Interviewer: The target is a bacterial HTH cro/C1-type domain-containing protein: MGFTYSKLWKKLIDEGMSKTDLREKIKISPSTLAKMSKNQYVSMEILEKICIEFNCDISEILEFKNNENI

The starting antibody Fv is: VH: QVQLVQSGAEVKKPGSSVKVSCKASGYTFTQYDIHWVRQAPGQGLEWMGEILINDGYTDYNQRFKGRVTITADESTSTAYMELSSLRSEDTAVYYCARVDAGETTALDIWGQGTLVTVSS VL: DIVMTQTPLSLSVTPGQPASISCRSSQSLLSFEGNTDLHWYLQKPGQSPQLLIYEVSNRFSGVPDRFSGSGSGTDFTLKISRVEAEDVGVYYCMQEADYPFTFGQGTKLEIK

Structure prediction before any mutation:
């Protein structure tokens, strides 16, 4: 709804990784991946795992957009 | 109202390919994912793969070794499953089904099934 | 692959009597997020499968309350408190905890 993971997807592309590679690397469930694909909510623990794995800040993963674009 | 309508039965020769369509109606196509499941005569259910409609991500059961390709066309609200290099063991009813990952995470609506018969 | 094992594979029940179907997975279905993507489906004769129970114990819309699901980790159970003629068919458990998604072999329920 307001959050998007498009920055994460761009980061995967830049690093030559697929969504399958992400899922296997951080050990998230298939349903969590499906939620992120639709810009749905996931737990802060999942976001933390991603930040740790990529050694990055949350601002490189998650972006809030107004209702205009979602 | 919410439904998945599949293409009709097919008879195929070994070594050929089949492409089954799955047309969605009554809901917003991109809000759900599509899975494909098959059932050989008198047998149980076998998951073939999925497509996350919103971004096109796919995952396949490795049992099919790259013979399966799942695609979707958002403009027609239609998903497709193509199975290549057909063998007699591929004779089955092929189902599409949808998933709402944010709600049930389960296959809540199923298509009517498409019988594919592989014989020489 | 996660192997899903159902017992019994066939069940003959007198109408009005309870039925119980077991589903066991080869590894835990509990995710890091704390959810358990274990679902139950019924395939009535000549029909497509239909969802009964999702995420272990949640009844899908329109499913009678005589159906219940329970379990955790690797052991799951579907119970029918009072079997009716319309309950005839093959019951499948399915896991979506890891790829590839897999079903149990099915349990055929018949009226005695």

Designer: All structures and outcomes here are computed predictions of the interface, not measurements.

Interviewer: With H: and L: marking the antibody's sequentially numbered heavy and light chains, and target residues unprefixed, what does L:A97M do?

Designer: L:Ala97 only grazes Pro30. The candidate scores level with the start, which remains the baseline. Methionine also just brushes Pro30, so its length seems to add little.

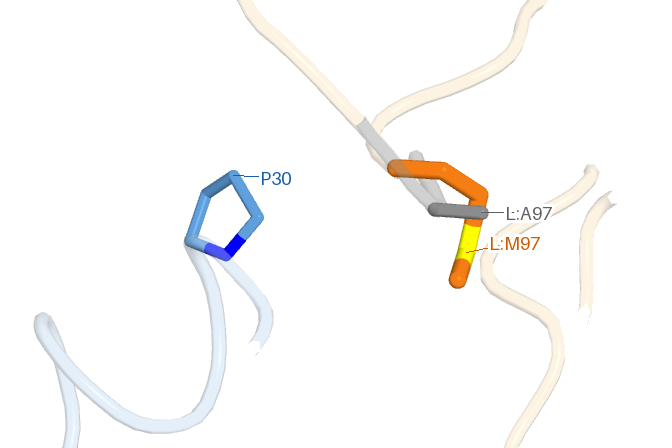
L:A97M beside Pro30, with the old side chain gray, the new one orange and the target blue. Here and below, any dashes link polar atoms that lie close in one sampled model; the text follows the consensus of the predictions, so the two can differ.

Interviewer: What about H:L52Y?

Designer: H:Leu52, in CDR-H2, rests against Ala34 and Ser37. Predicted affinity increases, and this becomes the baseline. Tyrosine meets the same residues, while H:Asp55 loses its hydrogen bond to Ser37. A flat ring may fit this helix surface better than branched leucine.

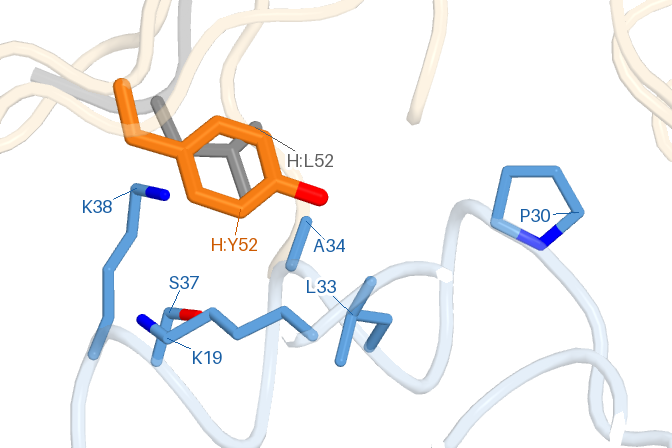
H:L52Y with target residues including Ala34 and Ser37.

Interviewer: And H:G102D, in CDR-H3?

Designer: The backbone of H:Gly102 hydrogen-bonds to Gln40. The edit is computed to be unfavorable and is dropped. Aspartate lies against Gln40 without that bond, although H:Tyr52 gains contact with Leu33. Placing a charge here without a partner may be the cost.

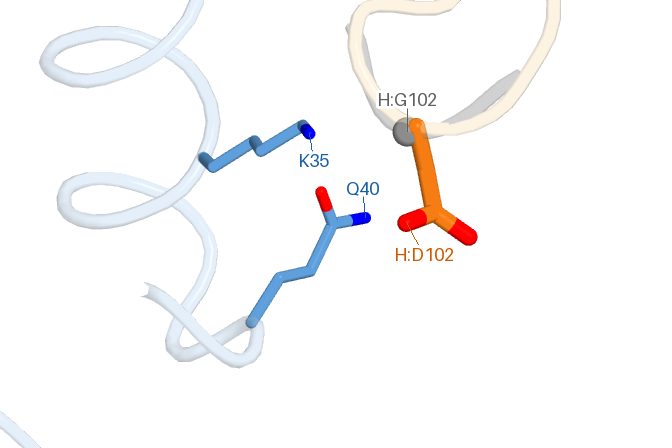
H:G102D with Lys35 and Gln40.

Interviewer: How does H:Y57F fare?

Designer: H:Tyr57 leans on Lys19 and Leu33 and hydrogen-bonds to Thr20. This candidate scores below the baseline, so tyrosine stays. Phenylalanine contacts Trp9, Leu12, Ile13 and Lys19. Elsewhere, H:Tyr52 reaches Lys19, H:Asp55 regains its Ser37 bond, and H:Gly102 loses its Gln40 bond. The more hydrophobic ring may draw the binder into a less suitable arrangement.

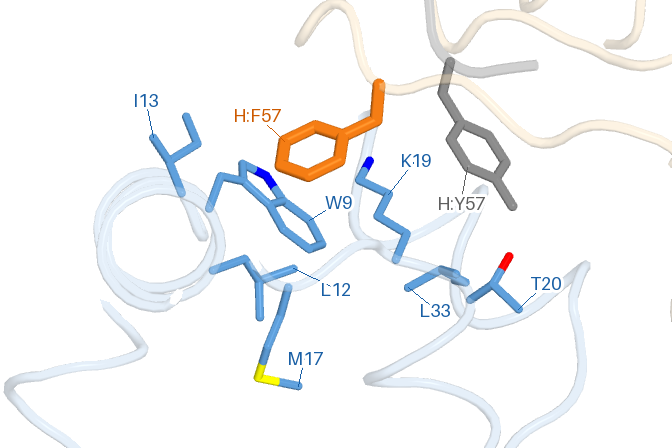
H:Y57F with target residues including Trp9, Leu12, Ile13, Lys19 and Thr20.

Interviewer: And H:Y57T at the same position?

Designer: It replaces the same tyrosine, with its contacts to Lys19, Thr20 and Leu33. Predicted affinity is about unchanged, and the baseline stands. Threonine scarcely reaches Lys19 and makes no Thr20 bond, so losing that bond cannot alone explain the phenylalanine result.

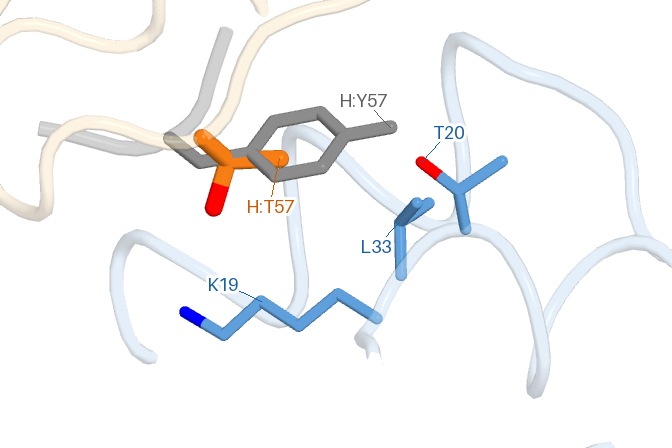
H:Y57T with Lys19, Thr20 and Leu33.

Interviewer: What happens with H:D55A?

Designer: H:Asp55 forms a salt bridge with Lys19. Predicted affinity decreases sharply, and aspartate is retained. The modelled complex is too uncertain to describe new contacts. Alanine cannot pair with lysine's positive charge, which suggests the bridge is an important anchor.

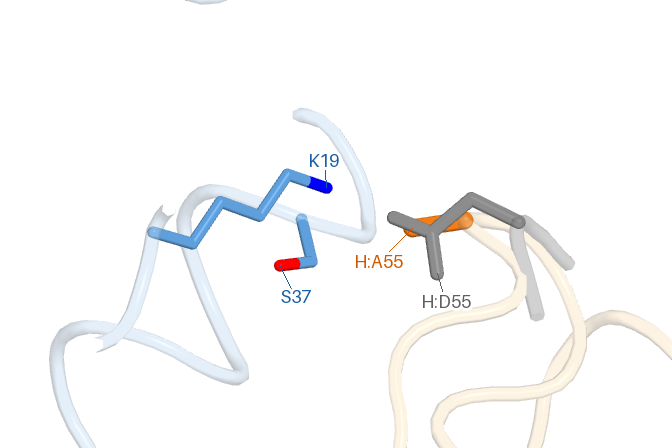
H:D55A with Lys19 and Ser37.

Interviewer: What does H:T105Y do?

Designer: H:Thr105, in CDR-H3, sits against Ser31. The edit is computed to be favorable and joins H:L52Y in the baseline. Tyrosine covers both Pro30 and Ser31, and H:Ala101 gains contact with Lys38. Aromatic rings often stack well on proline, a plausible source of the gain.

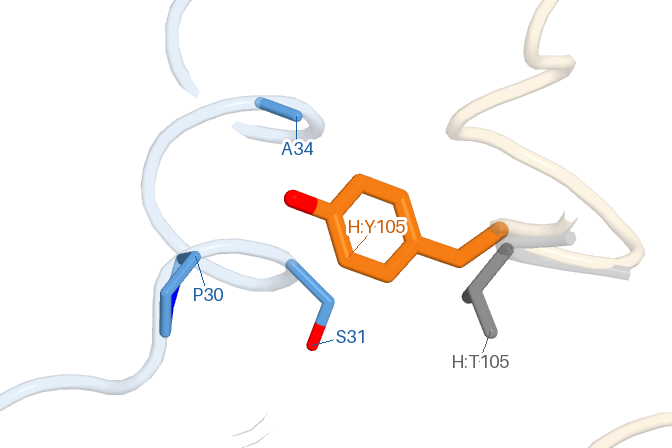
H:T105Y with Pro30, Ser31 and Ala34.

Interviewer: How about H:Y52H?

Designer: In this baseline, H:Tyr52 contacts Ala34 and Ser37 and also hydrogen-bonds to the Ala34 backbone. The candidate scores about the same, so tyrosine stays. Histidine keeps only the packing against Ala34. That suggests a flat ring matters more here than the hydrogen bond.

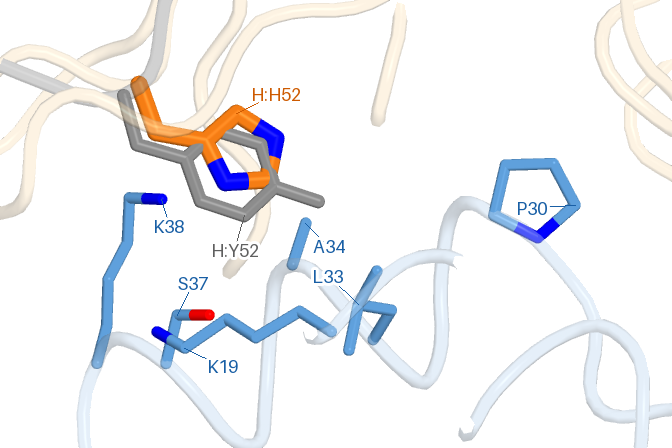
H:Y52H with target residues including Ala34 and Ser37.

Interviewer: And L:E96M, in CDR-L3?

Designer: L:Glu96 makes only glancing contact with Pro30. This candidate scores above the baseline and replaces it. Methionine is just as marginal at Pro30, so the contacts do not explain the gain. Removing a poorly accommodated charge is one possibility.

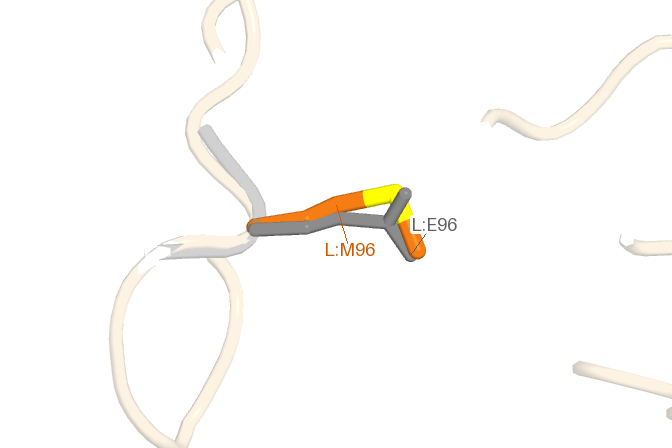
L:E96M, with no target residue near enough to be drawn.

Interviewer: What comes of H:D33G?

Designer: H:Asp33, in CDR-H1, makes a salt bridge to Lys38. The edit is computed to be strongly unfavorable and is discarded. Glycine has no consistent target contact, and H:Tyr52 loses its bond to Ala34. The H:Gln31 backbone now bonds to Lys38 and H:Asp55 rests on Ser37, but these apparently cannot replace the charge pair. Glycine may also loosen the loop.

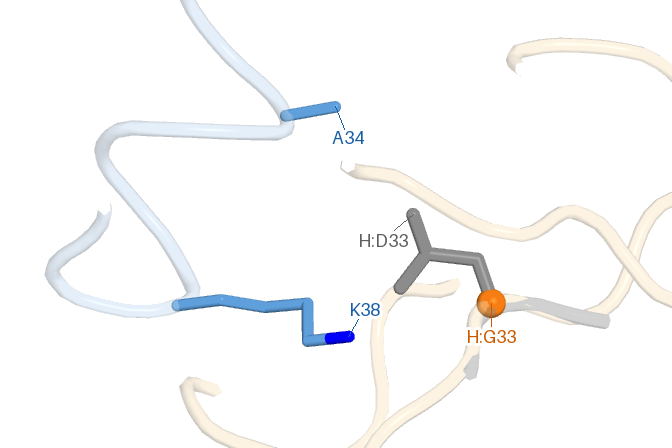
H:D33G with Ala34 and Lys38.

Interviewer: What about L:A97Y?

Designer: L:Ala97 still just skims Pro30. Predicted affinity hardly moves, so alanine remains. Tyrosine engages Pro30 no further, and a new hydrogen bond from H:Asp59 to Thr20 brings no evident benefit. As with methionine, the added bulk seems to find little to grip.

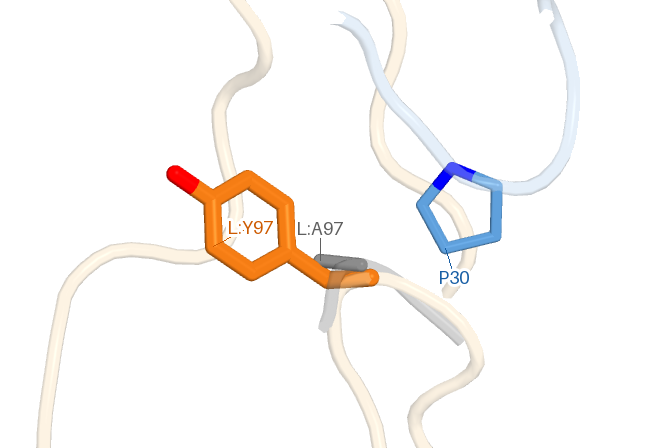
L:A97Y beside Pro30.

Interviewer: How does H:G102Y compare?

Designer: H:Gly102 now only brushes Lys35 and Gln40. The edit is computed to be roughly neutral and is not carried forward. Tyrosine settles against Gln40, and the H:Ala101 backbone gains a hydrogen bond to Lys35. Since a large ring fits, aspartate's penalty may reflect charge more than size, though the baselines differ.

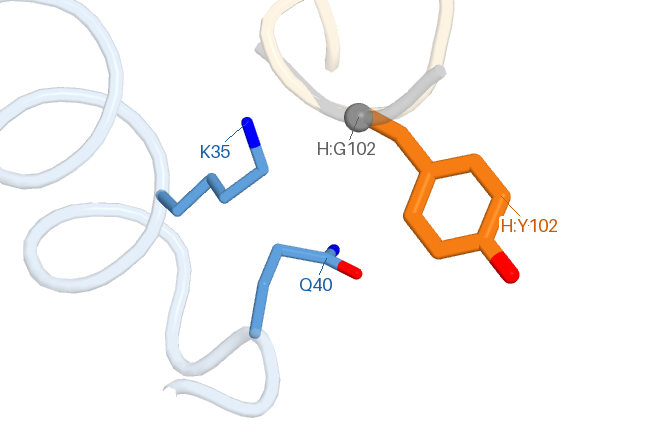
H:G102Y with Lys35 and Gln40.

Interviewer: And H:Y105D?

Designer: H:Tyr105 lies across Pro30 and Ser31. The candidate scores far below the baseline, so tyrosine is kept. Aspartate holds Ser31 but gives up Pro30. Lys38 also changes partners, losing its H:Asp33 salt bridge and H:Ala101 packing while gaining a bridge to H:Asp100 and hydrogen bonds to the backbones of H:Gln31 and H:Ala101. Both the missing ring and this rearrangement probably contribute.

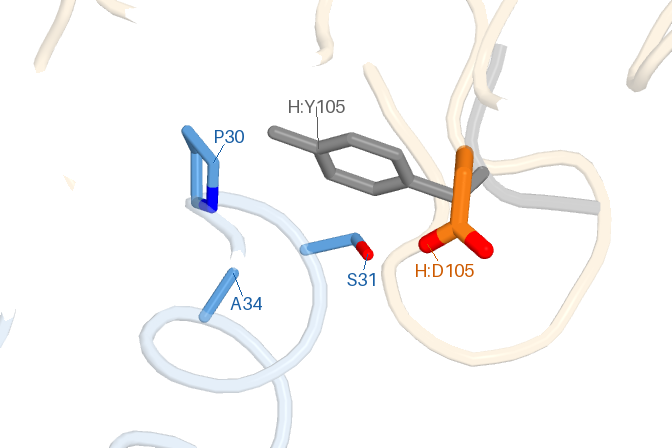
H:Y105D with Pro30, Ser31 and Ala34.

Interviewer: What does H:Q31S do?

Designer: H:Gln31 has no persistent contact with the target. Predicted affinity holds about steady, leaving the baseline in place. Serine only just reaches Lys38, so this side chain is probably too peripheral to matter much.

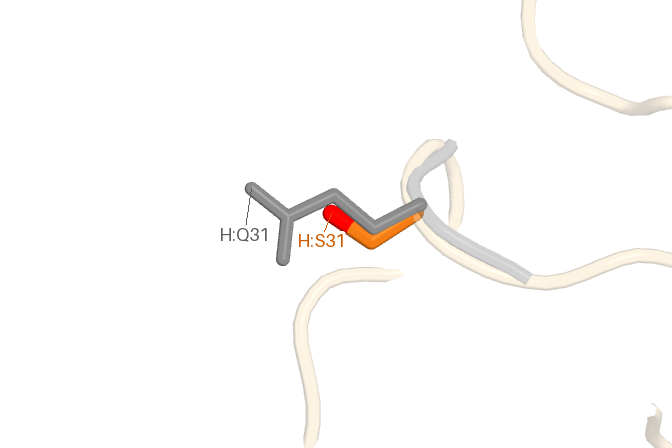
H:Q31S, with no target residue close enough to appear.

Interviewer: And L:F32Q, in CDR-L1?

Designer: L:Phe32 presses against Ile46 and Lys49. The candidate scores on a par with the baseline, and phenylalanine stays. Glutamine instead hydrogen-bonds to Lys49 and the Lys27 backbone, so polar contacts appear to compensate for the lost packing.

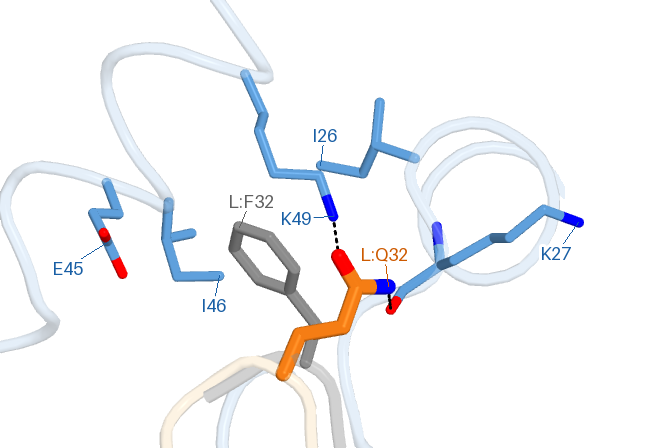
L:F32Q with target residues including Lys27, Ile46 and Lys49.

Interviewer: Which candidate is best overall?

Designer: The one carrying H:L52Y + H:T105Y + L:E96M. It scores far above the start, and its interface is predicted with moderate confidence. Its sequence is: VH: QVQLVQSGAEVKKPGSSVKVSCKASGYTFTQYDIHWVRQAPGQGLEWMGEIYINDGYTDYNQRFKGRVTITADESTSTAYMELSSLRSEDTAVYYCARVDAGETYALDIWGQGTLVTVSS VL: DIVMTQTPLSLSVTPGQPASISCRSSQSLLSFEGNTDLHWYLQKPGQSPQLLIYEVSNRFSGVPDRFSGSGSGTDFTLKISRVEAEDVGVYYCMQMADYPFTFGQGTKLEIK

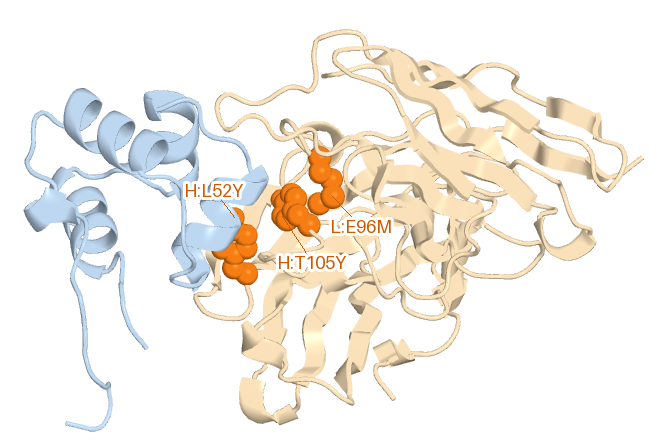
The whole final complex, with the target pale blue, the binder pale orange and the side chains from H:L52Y + H:T105Y + L:E96M as orange spheres.

Interviewer: So what does this target want from a binder?

Designer: The predictions favor acidic side chains facing its lysines, with H:Asp33 at Lys38 and H:Asp55 at Lys19. They also favor rings along the helix from Pro30 to Lys38: tyrosine at H:105 over Pro30 and Ser31, and tyrosine or histidine at H:52 against Ala34. At L:96, methionine is preferred to glutamate, for uncertain reasons.

The modelled light chain adds a salt bridge from L:Asp98 to Arg23, the rings of L:Tyr99 and L:Phe101 around Pro30, and hydrogen bonds from L:Glu33 to Ser29 and Thr32 and from L:Asn35 and L:Asp37 to Ser31. No candidate tests those positions. L:32 accepts either phenylalanine or glutamine, while H:31 and L:97 seem indifferent to the edits tried.

The predictions argue against removing either lysine-facing aspartate, putting aspartate at H:102 or H:105, or using phenylalanine at H:57, where hydroxyl-bearing tyrosine and threonine both serve.